# Shaping a minibinder against YqeK

A histidine stands out on one helix of the target, the symmetrical bis(5'-nucleosyl)-tetraphosphatase YqeK from an uncultured Megasphaera species. Nearby helices offer hydrophobic surface fringed with charges to a 72-residue minibinder. All structures and binding outcomes here come from computation, not measurement.

Target: MHDAAKQMDLPAMQKLAWRSFGSTLPDTIVSIGSLLHGYAAVTIAREQYGIDDADLLASLAHHTTGAEHMSLLEKIIFMADYIEVNRDFDGVDKLRRLAAEDLDKAVLAGYDSTIFHLLEQGKTIYVGTVANRNAHILSMKKDRTHHG

Starting binder: MTDKEAIELIIAEAIIILNGEESDEEIKEKMLKSMEKVLGPETAKKIVENSDDPAMIIIIFLYAEYKNYEKQ

Co-folded model of the target and the binder:
């Protein structure tokens, strides 16, 4: 994949994302191209390819950030995106093996690795990614009992 | 085949594609075959041939692989 030759610029992505989502996206998403890309892709899928399947559109929109409650398909796509983005990291082979053995543990590892990497680089962390990670942990403990 | 085994195969396929273990023509053929069954031949051809966004193409391919599995 040639990242320099084929990347859409941030203003173009913002225009595309606006057509499907308007002003509903958080400023953090709108200002960070890697997070915005999935939302811009929704518009392309809808308008250029005539795709209206909700599961596919959600998978495109959330493939970088995850979501509070991910379908099985969203989890698969989230992991594929993480593996692609991080294919040169030392831990990628371990993550690939974990994904084959236990998808939910792999998704958690993907969230943790993403957050750790952003901290190392001093980059902005989208608060929703942290919230999505926490929701995922709670869903993995689905037989847990709470009185509250 | 179980759902877990199907998921493992889909993830393995994604890894093969992302690591560049196959030629561009081999990858396009796989994507086209899978997408045709789910999206129809016209839409599949548009996506595979006209998109400049490899991540989007791969995501739609994995969606198609999953939907083809669901039909079994």
């Amino acid at each position: 994949m040639h990242d320099a030759a084929k990347q859409m610029d941030l203003p173009a992505m913002q225009k595309l994302a606006w057509r499907s989502f308007g002003s509903t996206l958080p400023d953090t998403i709108v200002s960070i191209g890697s997070l915005l890309h999935g939302y811009a892709a929704v518009t392309i899928a809808r308008e250029q390819y005539g795709i209206d399947d909700a599961d596919l559109l959600a998978s495109l929109a959330h493939h970088t950030t995850g979501a509070e409650h991910m379908s099985l398909l969203e989890k698969i796509i989230f992991m594929a995106d993480y593996i692609e983005v991080n294919r040169d990291f030392d831990g990628v082979d371990k993550l690939r093996r974990l994904a084959a053995e236990d998808l939910d543990k792999a998704v958690l590892a993907g969230y943790d690795s993403t957050i750790f990497h952003l901290l190392e680089q001093g980059k902005t962390i989208y608060v929703g990614t942290v919230a999505n990670r926490n929701a995922h942990i709670l869903s993995m403990k689905k037989d847990r009992t709470h009185h509250g | 085949m179980t759902d877990k085994e199907a998921i493992e195969l889909i993830i393995a396929e994604a890894i093969i594609i992302l690591n560049g273990e196959e030629s561009d023509e081999e990858i396009k053929e796989k994507m086209l075959k899978s997408m045709e069954k789910v999206l129809g031949p016209e839409t599949a051809k548009k996506i595979v041939e006209n998109s400049d966004d490899p991540a989007m193409i791969i995501i739609i391919f994995l969606y198609a692989e999953y939907k083809n599995y669901e039909k079994q």

Each step mutates the baseline, the best binder so far.

## Step 1: I15->E

Binder I15, in helix 1, rests against target I83 and R96. Only improvements are kept, so does I15->E qualify?

It doesn't; predicted binding is about flat. Glutamate forms a salt bridge with R96 but leaves I83, perhaps an even trade.

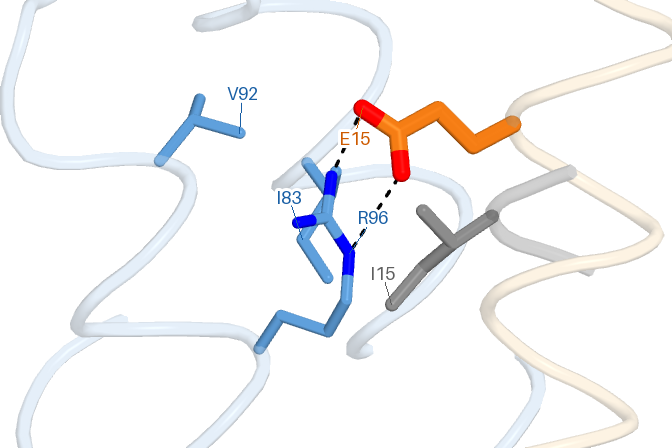
I15->E beside target I83, V92 and R96, with the old side chain gray, the new one orange and target residues blue. Each close-up shows one of several predicted models, with close polar atoms joined by dashes; the text counts only contacts that most of the models share.

## Step 2: I15->E and L18->F

Binder L18, also in helix 1, touches target E84 and makes a backbone hydrogen bond to R87. Does pairing L18->F with I15->E reduce affinity?

No, predicted affinity barely moves. E15 again pairs with R96, while F18 keeps the E84 contact without the hydrogen bond.

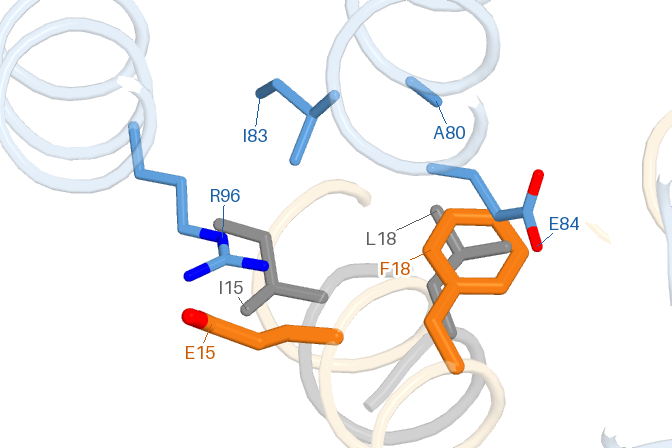
I15->E and L18->F near target A80, I83, E84 and R96.

## Step 3: L18->F and A55->E

Binder A55, in helix 4, only grazes target H37. Could A55->E, together with L18->F beside target E84, give a tighter hold?

Yes, the modelled hold tightens, and both mutations enter the baseline. F18 spreads over target A80, I83 and E84. E55 meets H37 and hydrogen-bonds to H2 and H63, despite lying near acidic D81. Either new set of contacts could explain the gain.

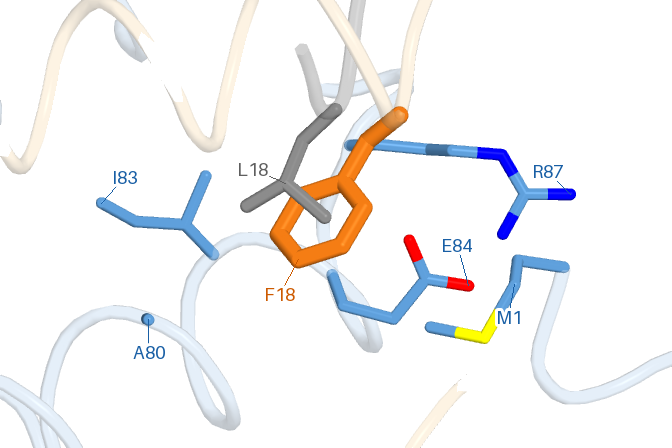
L18->F near target A80, I83, E84 and R87.

## Step 4: K46->Y and K67->F

Binder K46, in helix 3, lies against target Y49, and K67, in helix 4, brushes target D53. Do K46->Y and K67->F earn a place?

They don't; predicted binding falls sharply. Y46 still touches Y49, but F67 finds no lasting partner. Losing two positive charges near an acidic target residue may hurt, though neither mutation is tested alone.

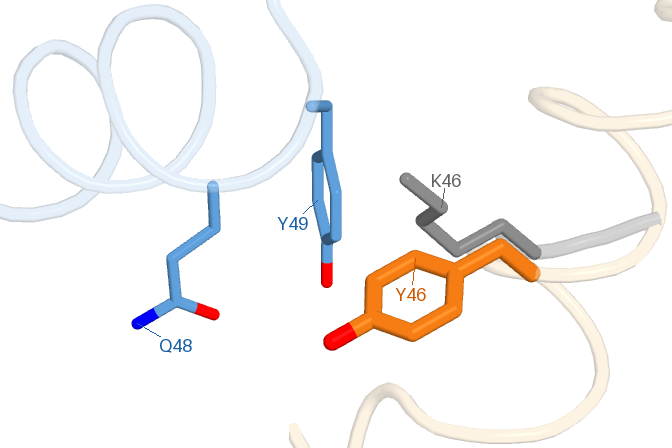
K46->Y beside target Q48 and Y49.

## Step 5: M31->Q and E55->D

Binder M31, in helix 2, has no regular target contact, while E55 bonds to target H2 and H63. Do M31->Q and E55->D lower affinity?

No, they raise predicted affinity, and both are kept. Q31 also stays off the target. D55 touches M1 and H37, loses both hydrogen bonds, and sits near acidic E84 instead of D81. These contacts don't explain the improvement.

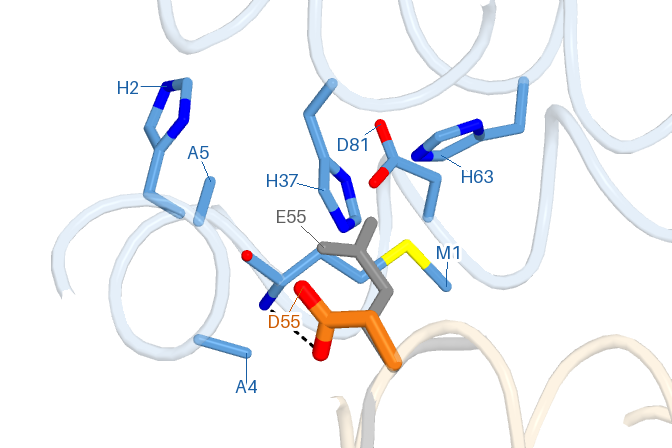
E55->D among target M1, H2, H37, H63 and D81.

## Step 6: Y63->W and N68->Q

In helix 4, binder Y63 hydrogen-bonds to target D53 and touches L56 and L73, while N68 has no steady partner. Could Y63->W and N68->Q tighten the grip?

No, the computed grip stays similar. Tryptophan preserves those contacts and adds target I51, and Q68 remains unengaged. Either ring can donate a hydrogen bond, which may make them interchangeable here.

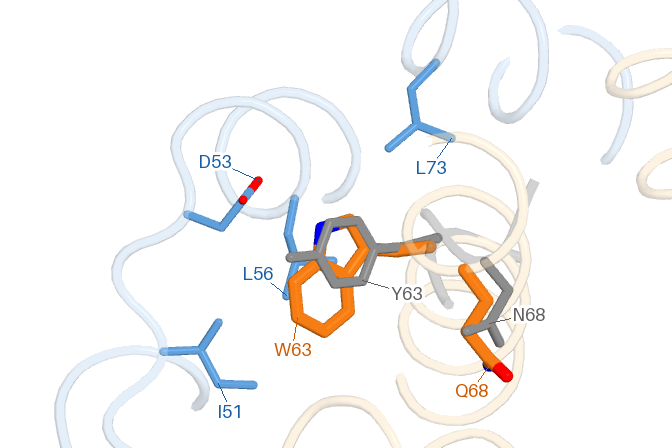
Y63->W and N68->Q, with target I51, D53, L56 and L73.

## Step 7: I11->L and F18->N

In helix 1, binder I11 touches target I83 and R96, and F18 covers A80, I83 and E84. Do I11->L and F18->N make the cut?

They don't; predicted binding is level. L11 adds target M79 and A80, while polar N18 touches only E84 and R87. Packing gained at one position may offset packing lost at the other.

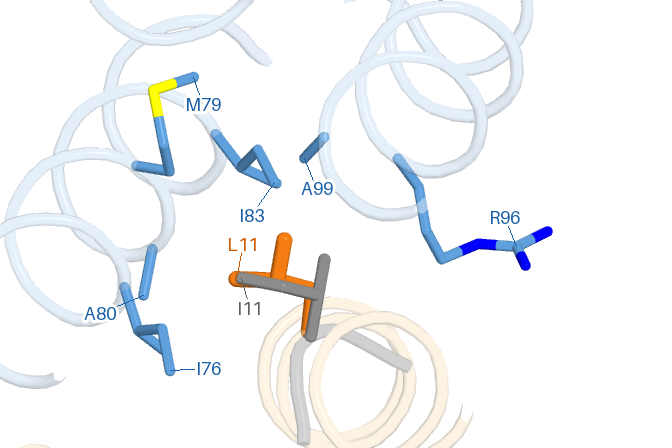
I11->L among target M79, A80, I83 and R96.

## Step 8: I59->M

Binder I59, in helix 4, nestles against target L60, H63 and I77. Does I59->M weaken binding?

No, it strengthens predicted binding and joins the baseline. Methionine has the same partners, so its flexible, unbranched chain may simply fit them better. Neighboring binder I60 also trades target L56 for Y49.

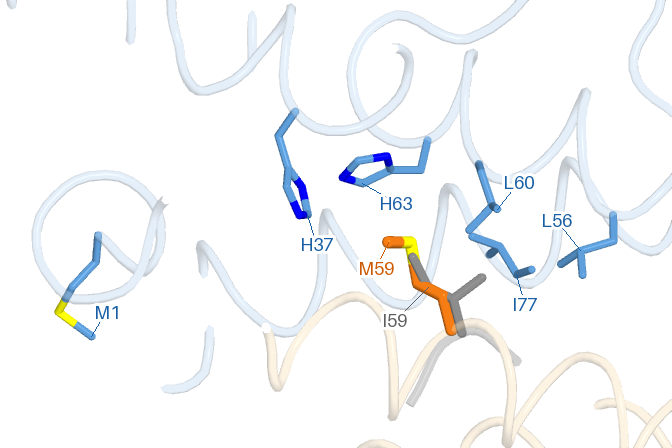
I59->M among target L60, H63 and I77.

## Step 9: A12->W and D53->L

Binder A12, in helix 1, skims target R96, and binder D53, in a loop, hydrogen-bonds to target H37. Could A12->W and D53->L give a firmer hold?

No, the predicted hold is much looser. W12 leans on R96, and L53 abandons H37 for target I44. The lost hydrogen bond is a plausible cause, but the bulky tryptophan may share the blame.

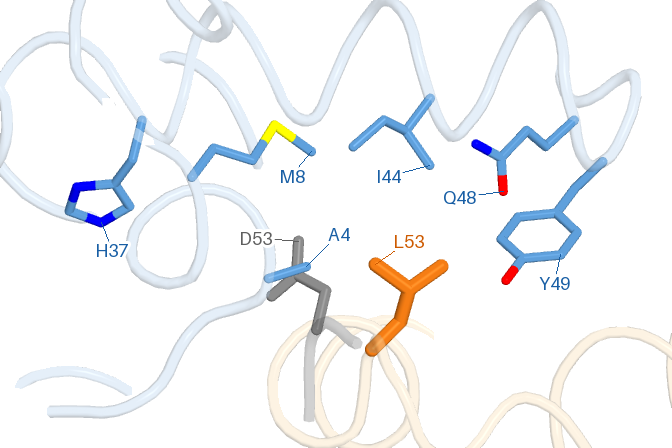
D53->L near target H37 and I44.

## Step 10: P54->Q

Binder P54, at the start of helix 4, has no consistent target contact in this baseline. Is P54->Q worth keeping?

It isn't; predicted binding is essentially unchanged. Glutamine reaches target A5, while binder N50 loses its hydrogen bond to target Y49, possibly cancelling any benefit.

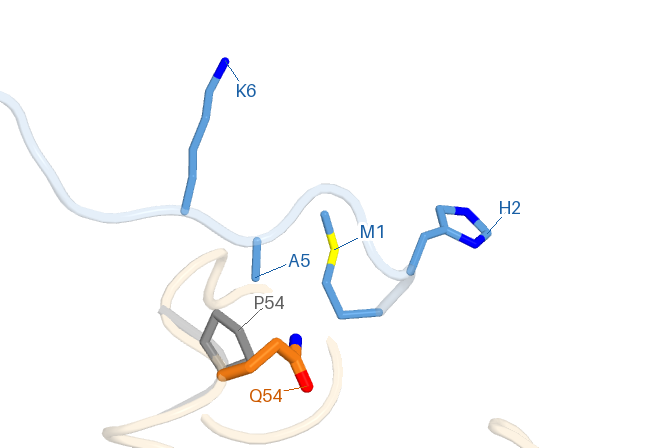
P54->Q near target M1, A5 and K6.

## Step 11: I7->V and D55->N

Binder I7, in helix 1, sits against target L72, I76, A99 and L103, while D55 here only grazes Q7 and H37. Do I7->V and D55->N cost affinity?

No, computed affinity stays much the same. Valine loses only A99, and N55 makes no stable contact. The hydrophobic patch seems to tolerate a slightly smaller side chain.

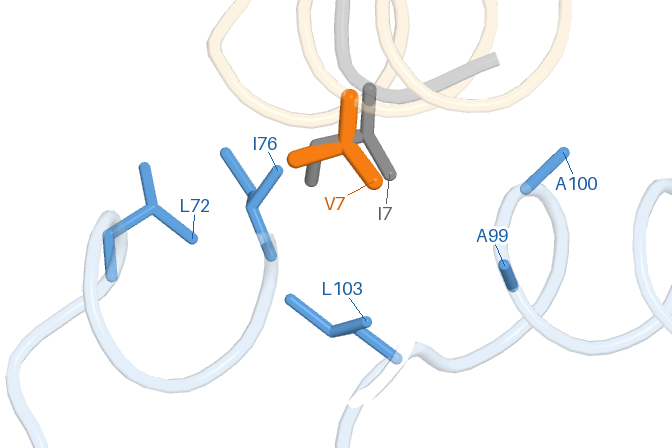
I7->V against target L72, I76, A99 and L103.

## Step 12: I11->L and I15->V

Binder I11 and I15 both touch target I83 and R96, and I15 also meets V92. Could I11->L and I15->V tighten the hold?

Yes, the predicted hold is tighter, and both carry forward. L11 again extends to target M79 and A80, while V15 withdraws to light contact. Leucine's wider reach may pay off with F18 present and a smaller neighbor, but neither mutation is isolated.

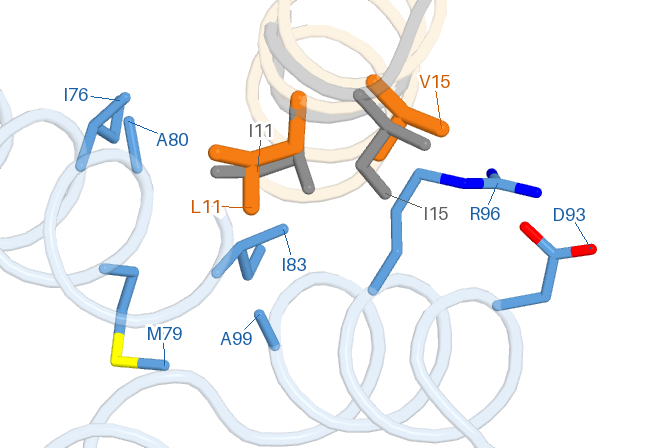
I11->L and I15->V near target M79, A80, I83 and R96.

## Step 13: D3->N and D55->E

Binder D3, in helix 1, touches target L72, and D55 touches target M1 near acidic E84. Do D3->N and D55->E qualify as an improvement?

They don't; modelled binding is about even. N3 keeps L72. E55 meets target H37 and hydrogen-bonds to H63, but approaches D81, whose repulsion may offset the bond.

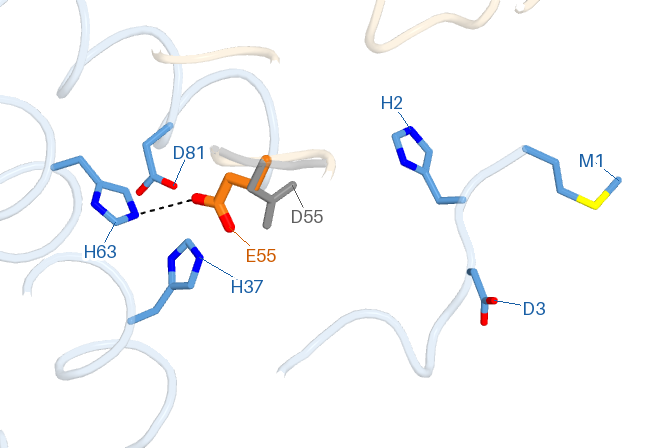
D55->E near target H37, H63 and D81.

## Step 14: A12->L

Binder A12 lies just within reach of target R96. Does A12->L reduce affinity?

No, it leaves predicted affinity roughly as is. Leucine settles against R96, but binder L11 loses target I83 and F18 loses its backbone bond to R87. Added bulk may merely redistribute helix 1's contacts.

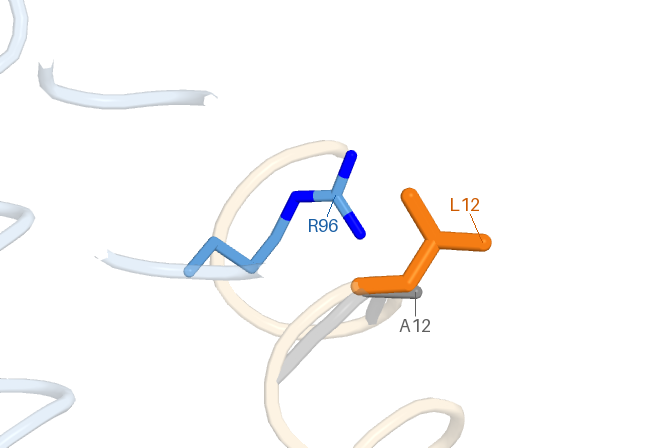
A12->L beside target R96.

## Step 15: D55->E

Binder D55 still rests on target M1, close to E84. Could D55->E alone give a stronger grip?

No, the predicted grip is similar. E55 keeps M1, adds H37 and bonds to H63, again near D81. Either acid seems acceptable, which cautions against crediting step 5 to aspartate alone.

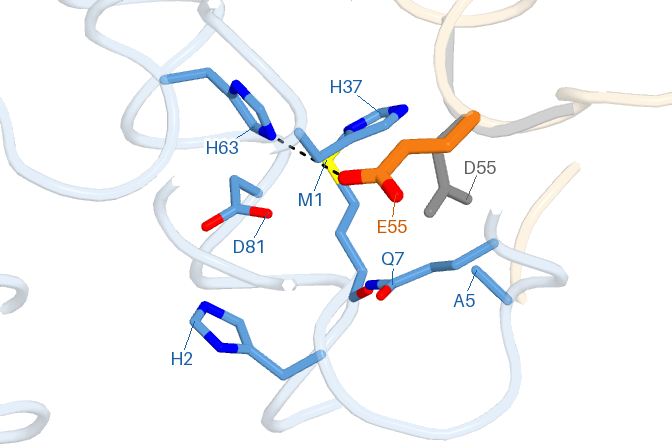
D55->E among target M1, H37, H63 and D81.

## Step 16: A14->P and D55->E

Binder A14, within helix 1, brushes target A80, and D55 touches target M1. Do A14->P and D55->E deserve a place?

They don't; predicted binding drops. The binder shifts, P14 grazes target V85, and E55 touches A5 and H37. Binder L11 and F18 both lose target A80. Since D55->E alone is neutral, proline is the likely cause, perhaps by distorting the helix.

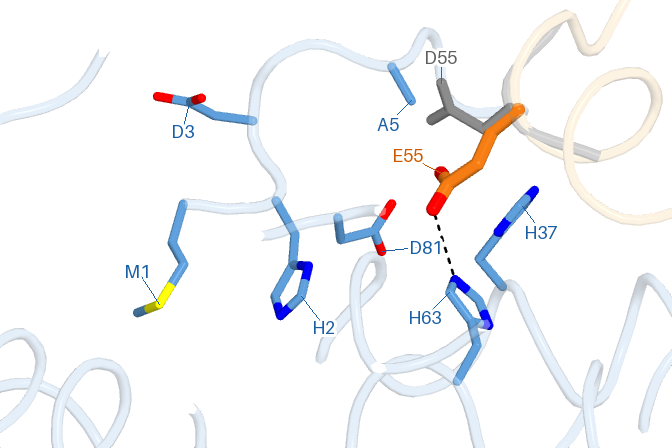
D55->E near target A5, H37, H63 and D81.

## What the target wants

The best design comes from step 12 and is predicted to bind far better than the start, with a confidently modelled interface. It carries I11->L, I15->V, L18->F, M31->Q, A55->D and I59->M.

Final binder: MTDKEAIELILAEAVIIFNGEESDEEIKEKQLKSMEKVLGPETAKKIVENSDDPDMIIMIFLYAEYKNYEKQ

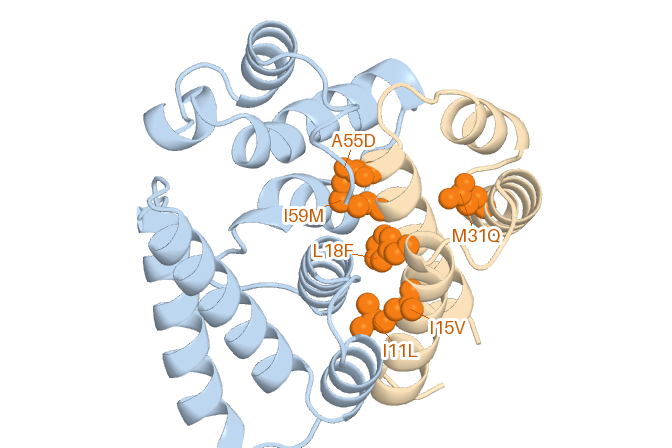
The final complex, with the target pale blue, the binder pale orange and side chains that differ from the start as orange spheres.

The predictions favor hydrophobic side chains on two binder helices. In helix 1, isoleucine or valine at 7 covers target L72, I76 and L103, while L11 and F18, alongside a small V15, share target A80 and I83. In helix 4, M56 meets target I44 and Y49, and Y66 meets L72 and L73. Methionine at 59, against target L60, H63 and I77, is the one mutation predicted to help on its own. Position 63 suits an aromatic ring that can hydrogen-bond to target D53.

Around this core, the predictions favor keeping binder D53 for target H37, K46 beside target Y49, and K67, which forms a salt bridge with target D53 in the final model. That evidence comes from paired mutations, so individual roles remain uncertain. Position 55 accepts several polar residues, and neither added bulk at 12 nor a salt bridge from 15 brings a predicted gain. The models argue for avoiding proline within helix 1 and hydrophobic replacements for the charged residues around the core.